Target, a DUF4279 domain-containing protein from Listeria: MSKTTVKAEFVAEGDYLEPEIISGLMQINPDEAWRKGEQIANKQKNRRTGSWSIGTNFEESFDVNEQLSKITIMLESKKDALQSMRETYNLEYAFIITIKIENNSKPAIHFNSDLIRFADLIKAEIGVDLYIYS

Starting binder, a nanobody (VHH): QVQLQESGGGLVQPGGSLRLSCAASGFTSSIYLESWVRQAPGEGREWVSSIFWSDGSTYYADSVKGRFTIARDNVKNTLYLLMDSLKSDDTAVYYCARPDKRQGGLASWGQGTQVTVSS

Here is the predicted structure of the unmutated complex.
């Protein structure tokens, strides 16, 4: 029987994003990263902008803050780097929460004050992507 | 248009030292961070070090901590990488990345300078 799962991601995007500089300054190996114009493997398409992201796996959860806190813990000591990279490379930041709801088992979708303060500090957006299964 | 020229590379024995320079010509407004990146043959680019303009904070890859020093001379508008205790694994073309806010924050890359560490 499938259970409700949650994934949290932090994404940086921008046309001038340099993946290796971001990875180095963050001291984090990203889950995915590319620069604008990079060819998508085995396809006739190129990346329309640069991207750098980290995230959790999909995990059984009833509170999205469980996944979000795993991401913010990785980022909290990097706020100065995040602010400087945003200005230097004209980046947009976002936290993306993806929820796969199974059997009407709804998680708490509540953003705690620490996340809100951190997102505001680095000017990140918060997005929620819901998939509801019977 | 900002043009960057790296220099100071060369052939050196293990344990040796080099100082790399990255001079800029034209308009520059490096307001946030400047970086050194290297690329060994057949490999992707590897971040080496960065310095924040505003407060002078420096950051280093684990592979070079304690051996390399990034520095900036604001009067000469030149970025430096002082490399000590060089190892064969440091062999690479070294590039500076100095963004120009007037060009949309684009990180400009120089032509690179070759560093070769061989016994």
């Amino acid at each position: 029987m499938s259970k409700t799962t949650v994934k949290a991601e932090f994404v940086a995007e921008g046309d001038y994003l340099e993946p290796e500089i971001i990875s180095g300054l963050m001291q984090i190996n990203p889950d995915e990263a590319w620069r604008k114009g990079e060819q998508i493997a085995n396809k006739q398409k190129n990346r329309r902008t640069g991207s750098w992201s980290i995230g959790t796996n999909f995990e059984e959860s009833f509170d999205v803050n469980e996944q979000l806190s795993k991401i913010t813990i990785m980022l909290e000591s990097k706020k100065d780097a995040l602010q400087s990279m945003r200005e230097t490379y004209n980046l947009e930041y976002a936290f993306i929460i993806t929820i796969k709801i199974e059997n009407n088992s709804k998680p708490a979708i509540h953003f705690n004050s620490d996340l809100i303060r951190f997102a505001d500090l680095i000017k990140a957006e918060i997005g929620v992507d819901l998939y509801i299964y019977s | 248009q900002v043009q960057l020229q790296e220099s100071g590379g060369g052939l050196v024995q293990p344990g040796g030292s080099l100082r790399l320079s990255c001079a800029a010509s034209g308009f520059t407004s490096s307001i946030y961070l400047e970086s050194w990146v290297r690329q060994a043959p057949g490999e992707g680019r590897e971040w080496v070090s960065s310095i924040f303009w505003s407060d002078g904070s420096t950051y280093y890859a684990d592979s070079v901590k304690g051996r390399f020093t990034i520095a900036r001379d604001n009067v000469k508008n030149t970025l430096y990488l002082l490399m000590d205790s060089l190892k064969s694994d440091d062999t690479a073309v070294y590039y500076c990345a100095r963004p120009d806010k007037r060009q949309g924050g684009l990180a400009s890359w120089g032509q690179g300078t070759q560093v070769t560490v061989s016994s």

The site is largely helical. Target Ile21, Leu25, Thr88 and Tyr89 offer packing surfaces, accompanied by Tyr16 and the acidic Glu18 and Glu87. The starting nanobody engages it with all three CDR loops and with framework residues, including Trp47 and Trp109. Numbering is sequential along each chain and follows no antibody scheme. All structures and binding effects here are computed, and confirming them would take experiments. Each candidate is built from, and compared with, the incumbent, the best design so far.

## Candidate 1: K101R

With K101R in CDR3, computed binding goes down. Binder Lys101 forms a salt bridge with target Glu87 and hydrogen-bonds to its backbone, whereas the arginine variant cannot be placed reliably. Keeping the positive charge is evidently not enough.

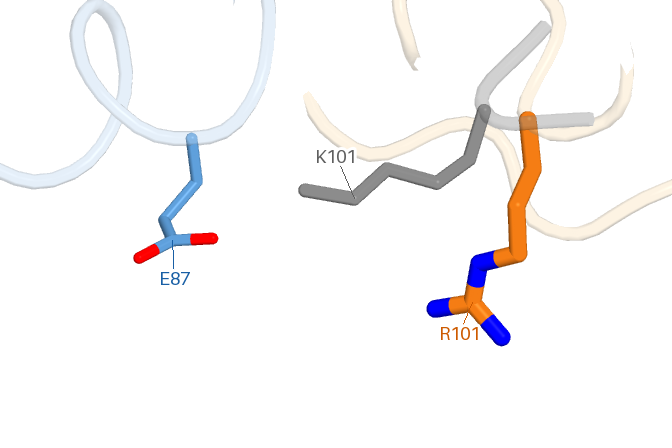
K101R overlaid on the earlier pose near target Glu87, with the old side chain gray, the new one orange and the target blue. In every panel, a dashed line is a polar contact in that particular model; a bond that most other predictions lack is treated as absent in the text.

## Candidate 2: L33N

L33N in CDR1 decreases predicted affinity. Binder Leu33 rests against target Leu25, Thr88 and Tyr89, and with asparagine no dependable binding arrangement emerges. A polar amide probably suits these largely nonpolar neighbors poorly.

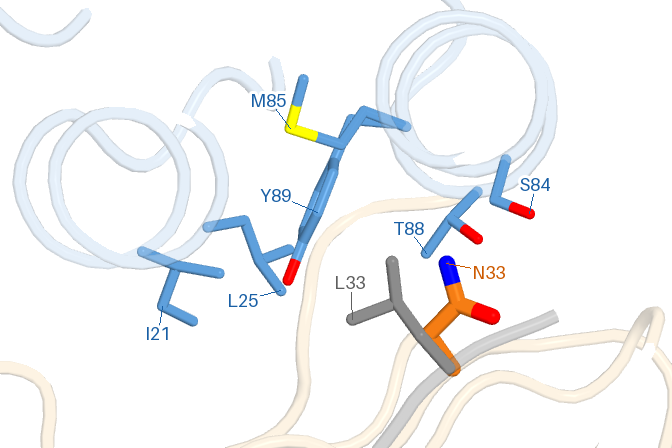
L33N overlaid on the earlier pose, with target residues including Leu25, Thr88 and Tyr89.

## Candidate 3: P99I

P99I in CDR3 is superior by the score and becomes the incumbent. Binder Pro99 lies against target Thr88, while isoleucine reaches Tyr89, whose ring plausibly suits a branched hydrocarbon. Binder Gly105 also gains a backbone-to-backbone hydrogen bond with target Thr88. The improvement comes despite binder Tyr32 losing target Glu87 and Thr88, and binder Leu33 losing target Leu25.

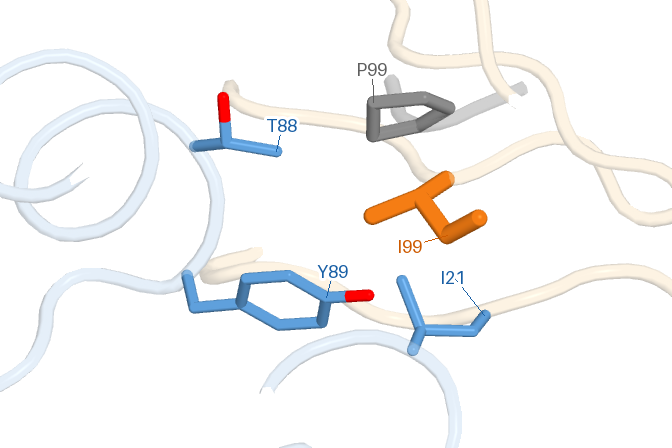
P99I with target Ile21, Thr88 and Tyr89.

## Candidate 4: K101R

When K101R is made alongside binder Ile99, predicted affinity decreases sharply. The lysine contacts target Glu87 and Thr88 and retains its salt bridge to the former. With arginine the pose is again uncertain, perhaps because its broader charged group fits this setting less well.

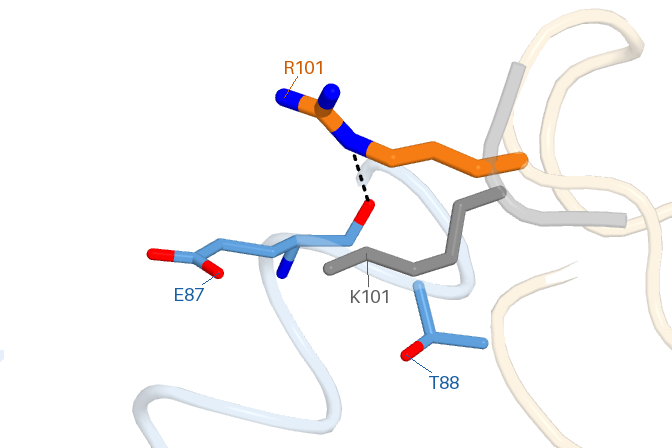
K101R with target Glu87 and Thr88.

## Candidate 5: I31N/Y32F/L106R

Computed binding goes up with I31N/Y32F/L106R, and all three substitutions are carried forward. In CDR1, where neither old residue holds a steady contact, Asn31 now grazes target Glu87 and Thr88, and Phe32 grazes Thr88. In CDR3, Arg106 lies against target Tyr16 as leucine did, consistent with arginine's ability to pack on aromatic rings. Target Thr88 loses its contact with binder Leu33 and its hydrogen bond to binder Gly105. No single substitution can be credited.

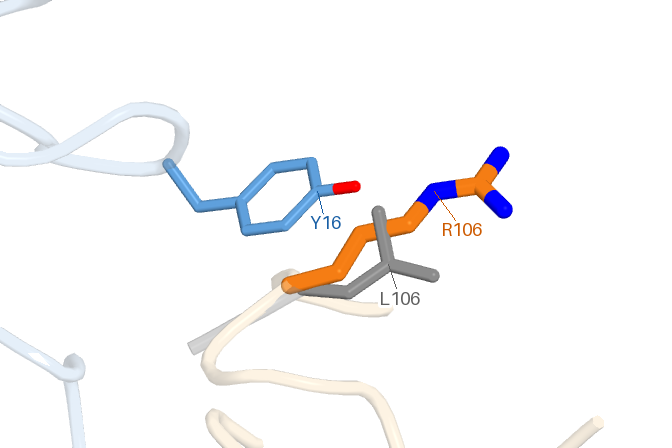
L106R with target Tyr16.

## Candidate 6: L33F/F52V/I99M/R106S

L33F/F52V/I99M/R106S is far inferior by the score. All four replaced residues provide packing: Leu33 on target Tyr89, Phe52 on target Leu25 and Ser84, Ile99 on target Thr88 and Tyr89, and Arg106 on target Tyr16. The variant has no trustworthy pose. Reshaping so much of the interface probably spoils the fit, though the individual effects cannot be separated.

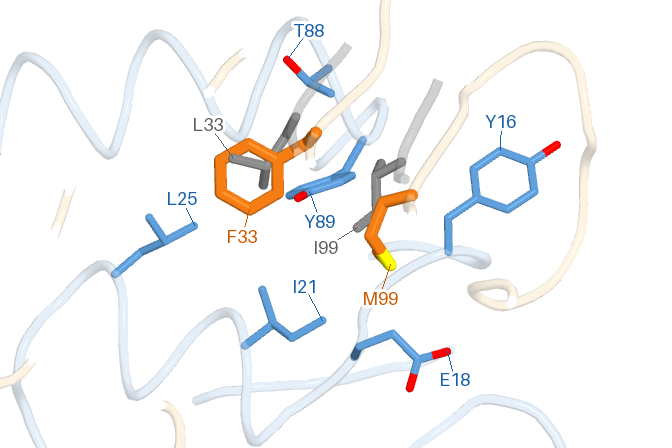
L33F and I99M with target residues including Ile21, Leu25, Thr88 and Tyr89.

## Candidate 7: K101R

On the current incumbent, K101R makes computed binding go down. Arginine touches target Glu87 but does not reproduce lysine's salt bridge, and binder Tyr59 loses contact with target Ala81. The missing charge pair is a likely contributor.

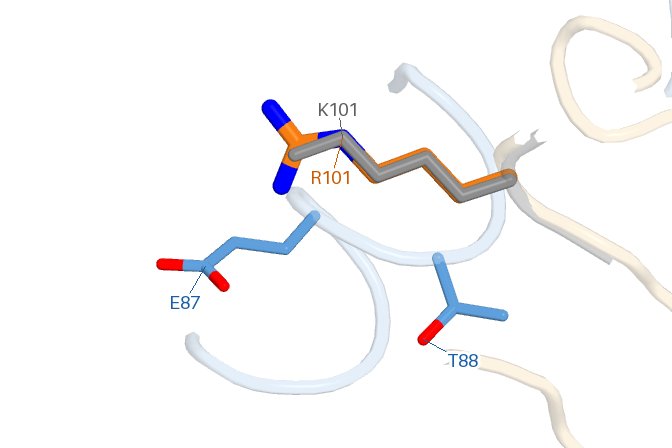
K101R beside target Glu87 and Thr88.

## Candidate 8: G105Q

Predicted affinity decreases with G105Q in CDR3. The glycine skims target Tyr16, Thr88, Tyr89 and Asn90, while glutamine brushes only Tyr16. Binder Ser35 and Phe52 gain packing on target Ile21 and Thr88, respectively, and binder Lys101 gains a hydrogen bond to the target Glu87 backbone, but these do not compensate. Glycine may let the loop lie closer to the surface.

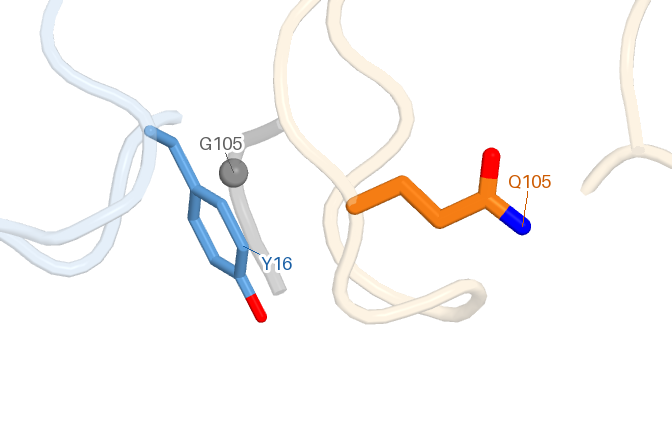
G105Q near target Tyr16, with the old binder overlaid on the new pose.

## Candidate 9: W53A/D55N/K101R/A107P

W53A/D55N/K101R/A107P increases predicted affinity and becomes the incumbent. In CDR2, position 53 has no stable contact before or after, and Asn55 gains a light touch on target Ser84. In CDR3, Pro107 keeps alanine's contact with target Glu18 and adds Tyr16. Binder Arg101 trades the salt bridge for a hydrogen bond to the target Glu87 backbone and packing on Thr88, while binder Leu33 loses target Tyr89.

K101R, unfavorable alone, is thus carried forward. Its companions may accommodate it or simply outweigh its cost.

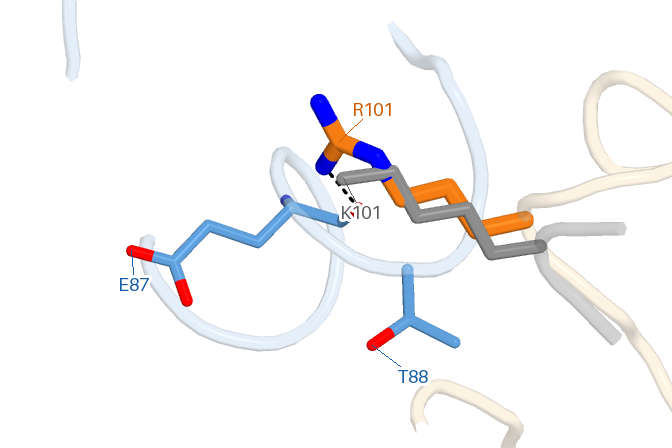
K101R with target Glu87 and Thr88.

## Candidate 10: R102A

R102A in CDR3 is superior by the score and is retained. Neither side chain makes a lasting contact with the target, so the contacts do not explain the gain.

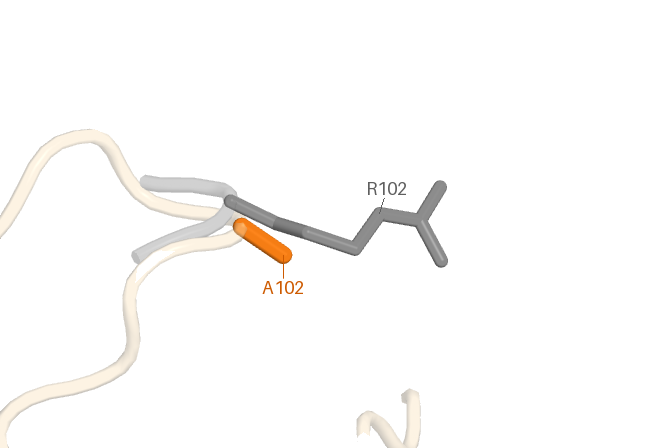
R102A, with no target residue close enough to draw.

## Candidate 11: S30D

S30D in CDR1 leaves computed binding about the same, and the incumbent stands. Neither serine nor aspartate engages the target steadily, so the added charge has no evident partner. Binder Ile99 picks up contact with target Ile21 without clear benefit.

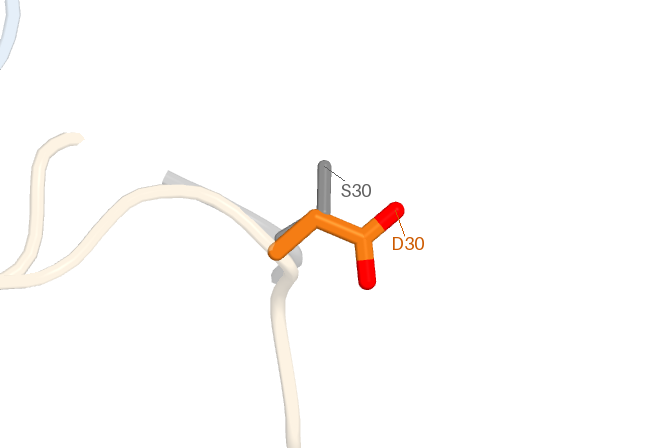
S30D, with no target residue within drawing range.

## Candidate 12: Q103L

Predicted affinity is essentially unchanged by Q103L in CDR3, which is not adopted. Leucine gives up glutamine's marginal contact with target Tyr16, and binder Arg101 gains packing on target Glu87. The glutamine contact appears dispensable.

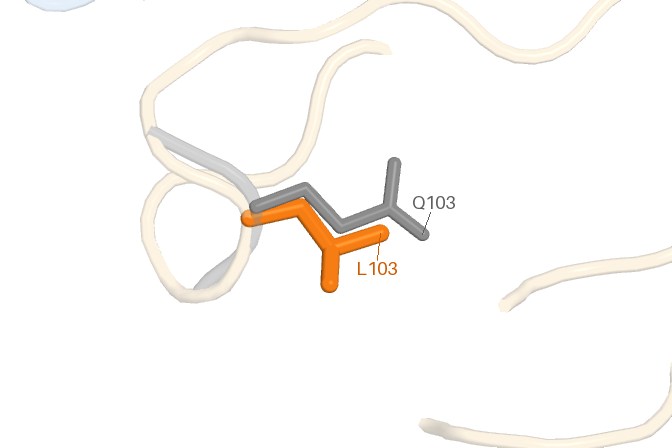
Q103L, with no target residue near enough to show.

## Candidate 13: E34D

E34D in CDR1 is level with the incumbent by the score and is not kept. Shortening this acidic side chain alters no steady target contact, since neither version makes one.

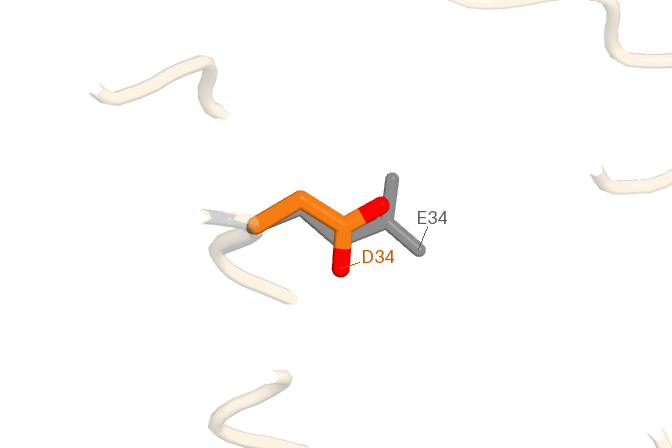
E34D, with no target residue close enough to appear.

## Candidate 14: F52W

With F52W in CDR2, computed binding goes down steeply. Binder Phe52 spans target Leu25, Ser84, Met85 and Thr88, and tryptophan keeps all but Leu25. The incumbent's hydrogen bond from Asn55 to target Ser84 disappears, as does packing of binder Tyr59 on target Ala81 and binder Arg101 on target Thr88. New contacts from binder Leu33, Ile99 and Arg101 do not offset this. The larger indole may displace its CDR2 neighbors.

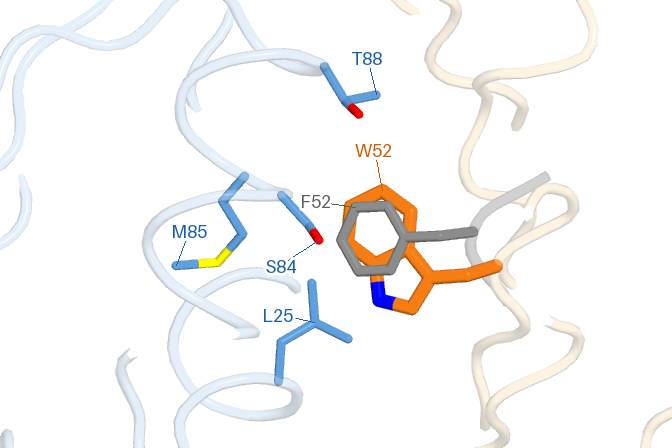
F52W with target Leu25, Ser84, Met85 and Thr88.

## Candidate 15: L33V

L33V causes a large decrease in predicted affinity. Binder Leu33 only lightly touches target Ile21, Leu25 and Thr88, and the shorter valine reaches just Thr88. Hydrogen bonds from binder Asn55 to target Ser84 and from the binder Gly104 backbone to target Asn90 are lost. Binder Ile99 gains packing on target Thr88 as binder Arg101 loses it. Leucine's shape may support the surrounding interface more than its light contacts suggest.

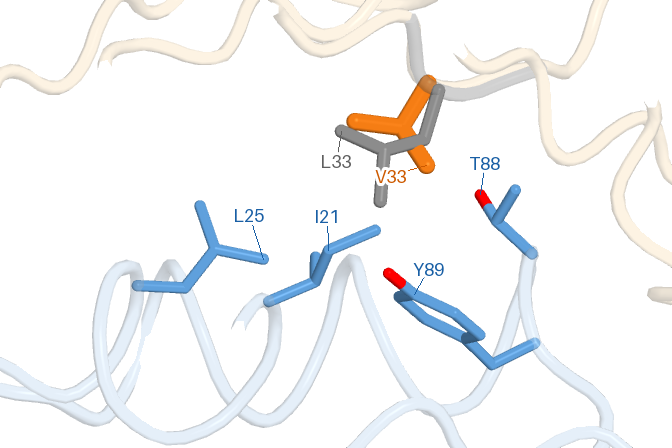
L33V with target Ile21, Leu25, Thr88 and Tyr89.

## Candidate 16: I99T/R101E/G104V/R106H

By the score, I99T/R101E/G104V/R106H is far inferior. The incumbent's Ile99, Arg101 and Arg106 meet target Tyr89, Thr88 and Tyr16, respectively, and its Gly104 backbone bonds to target Asn90. The variant cannot be positioned with confidence. Glutamate may be repelled by target Glu87 and valine may restrict the loop, but neither effect is isolated.

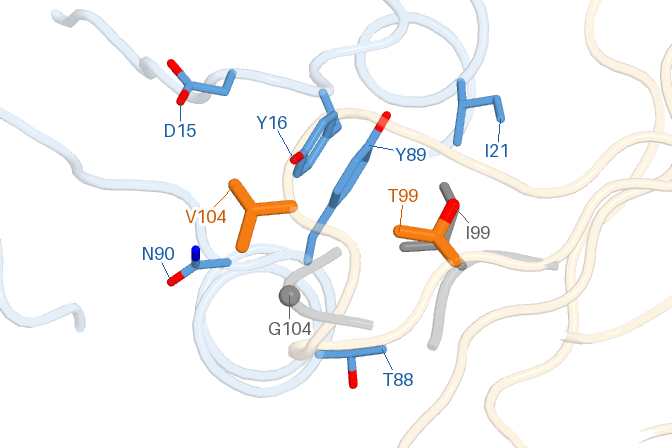
G104V and I99T overlaid on the earlier pose, with target residues including Tyr16, Tyr89 and Asn90.

## Candidate 17: S35W/S50M/R101S/R106V

Predicted affinity decreases greatly with S35W/S50M/R101S/R106V. Binder Ser35 and Ser50 just reach target Ile21 and Leu25, respectively, while the two arginines lie on target Thr88 and Tyr16. No reliable complex is obtained for the variant. Crowding at the serine positions and reduced CDR3 packing are both possible causes.

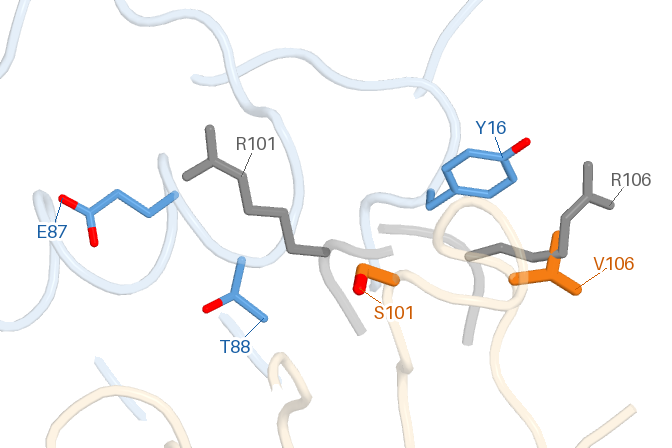
R101S and R106V with target Tyr16, Glu87 and Thr88.

## Final design

The best design is candidate 10: QVQLQESGGGLVQPGGSLRLSCAASGFTSSNFLESWVRQAPGEGREWVSSIFASNGSTYYADSVKGRFTIARDNVKNTLYLLMDSLKSDDTAVYYCARIDRAQGGRPSWGQGTQVTVSS

It carries I31N/Y32F/W53A/D55N/P99I/K101R/R102A/L106R/A107P. Its computed binding is far better than that of the start, and its interface is predicted with confidence.

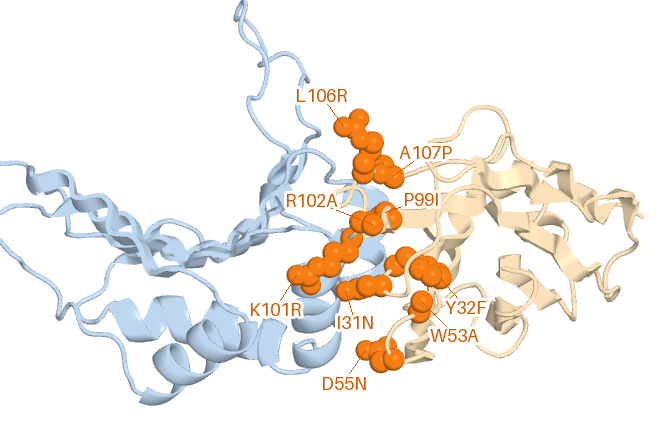
The final complex, with the target pale blue, the binder pale orange and side chains that differ from the start as orange spheres.

The predictions favor a closely fitted nonpolar core over the target's helices. Single substitutions give the clearest support to binder Phe52 across target Leu25, Ser84, Met85 and Thr88, binder Ile99 against target Tyr89, and leucine at binder position 33. The unvaried binder aromatics Trp47, Tyr59 and Trp109 together cover target Glu18, Ile21, Gly24, Leu25 and Ala81.

Around this core, binder Asn31, Asn55 and the Gly104 backbone hydrogen-bond to target Thr88, Ser84 and Asn90, respectively. Binder Arg106 and Pro107 cover target Tyr16, and binder Arg101 rests on target Thr88. These side chains arrive in groups, so their separate benefits are uncertain, and lysine is preferred at position 101 whenever it alone is exchanged for arginine.

In the binder, the predictions also favor alanine over arginine at 102 and glycine over glutamine at 105. They disfavor a polar or shorter residue at 33, a larger ring at 52, and the tested combinations that replace four contacting residues at once.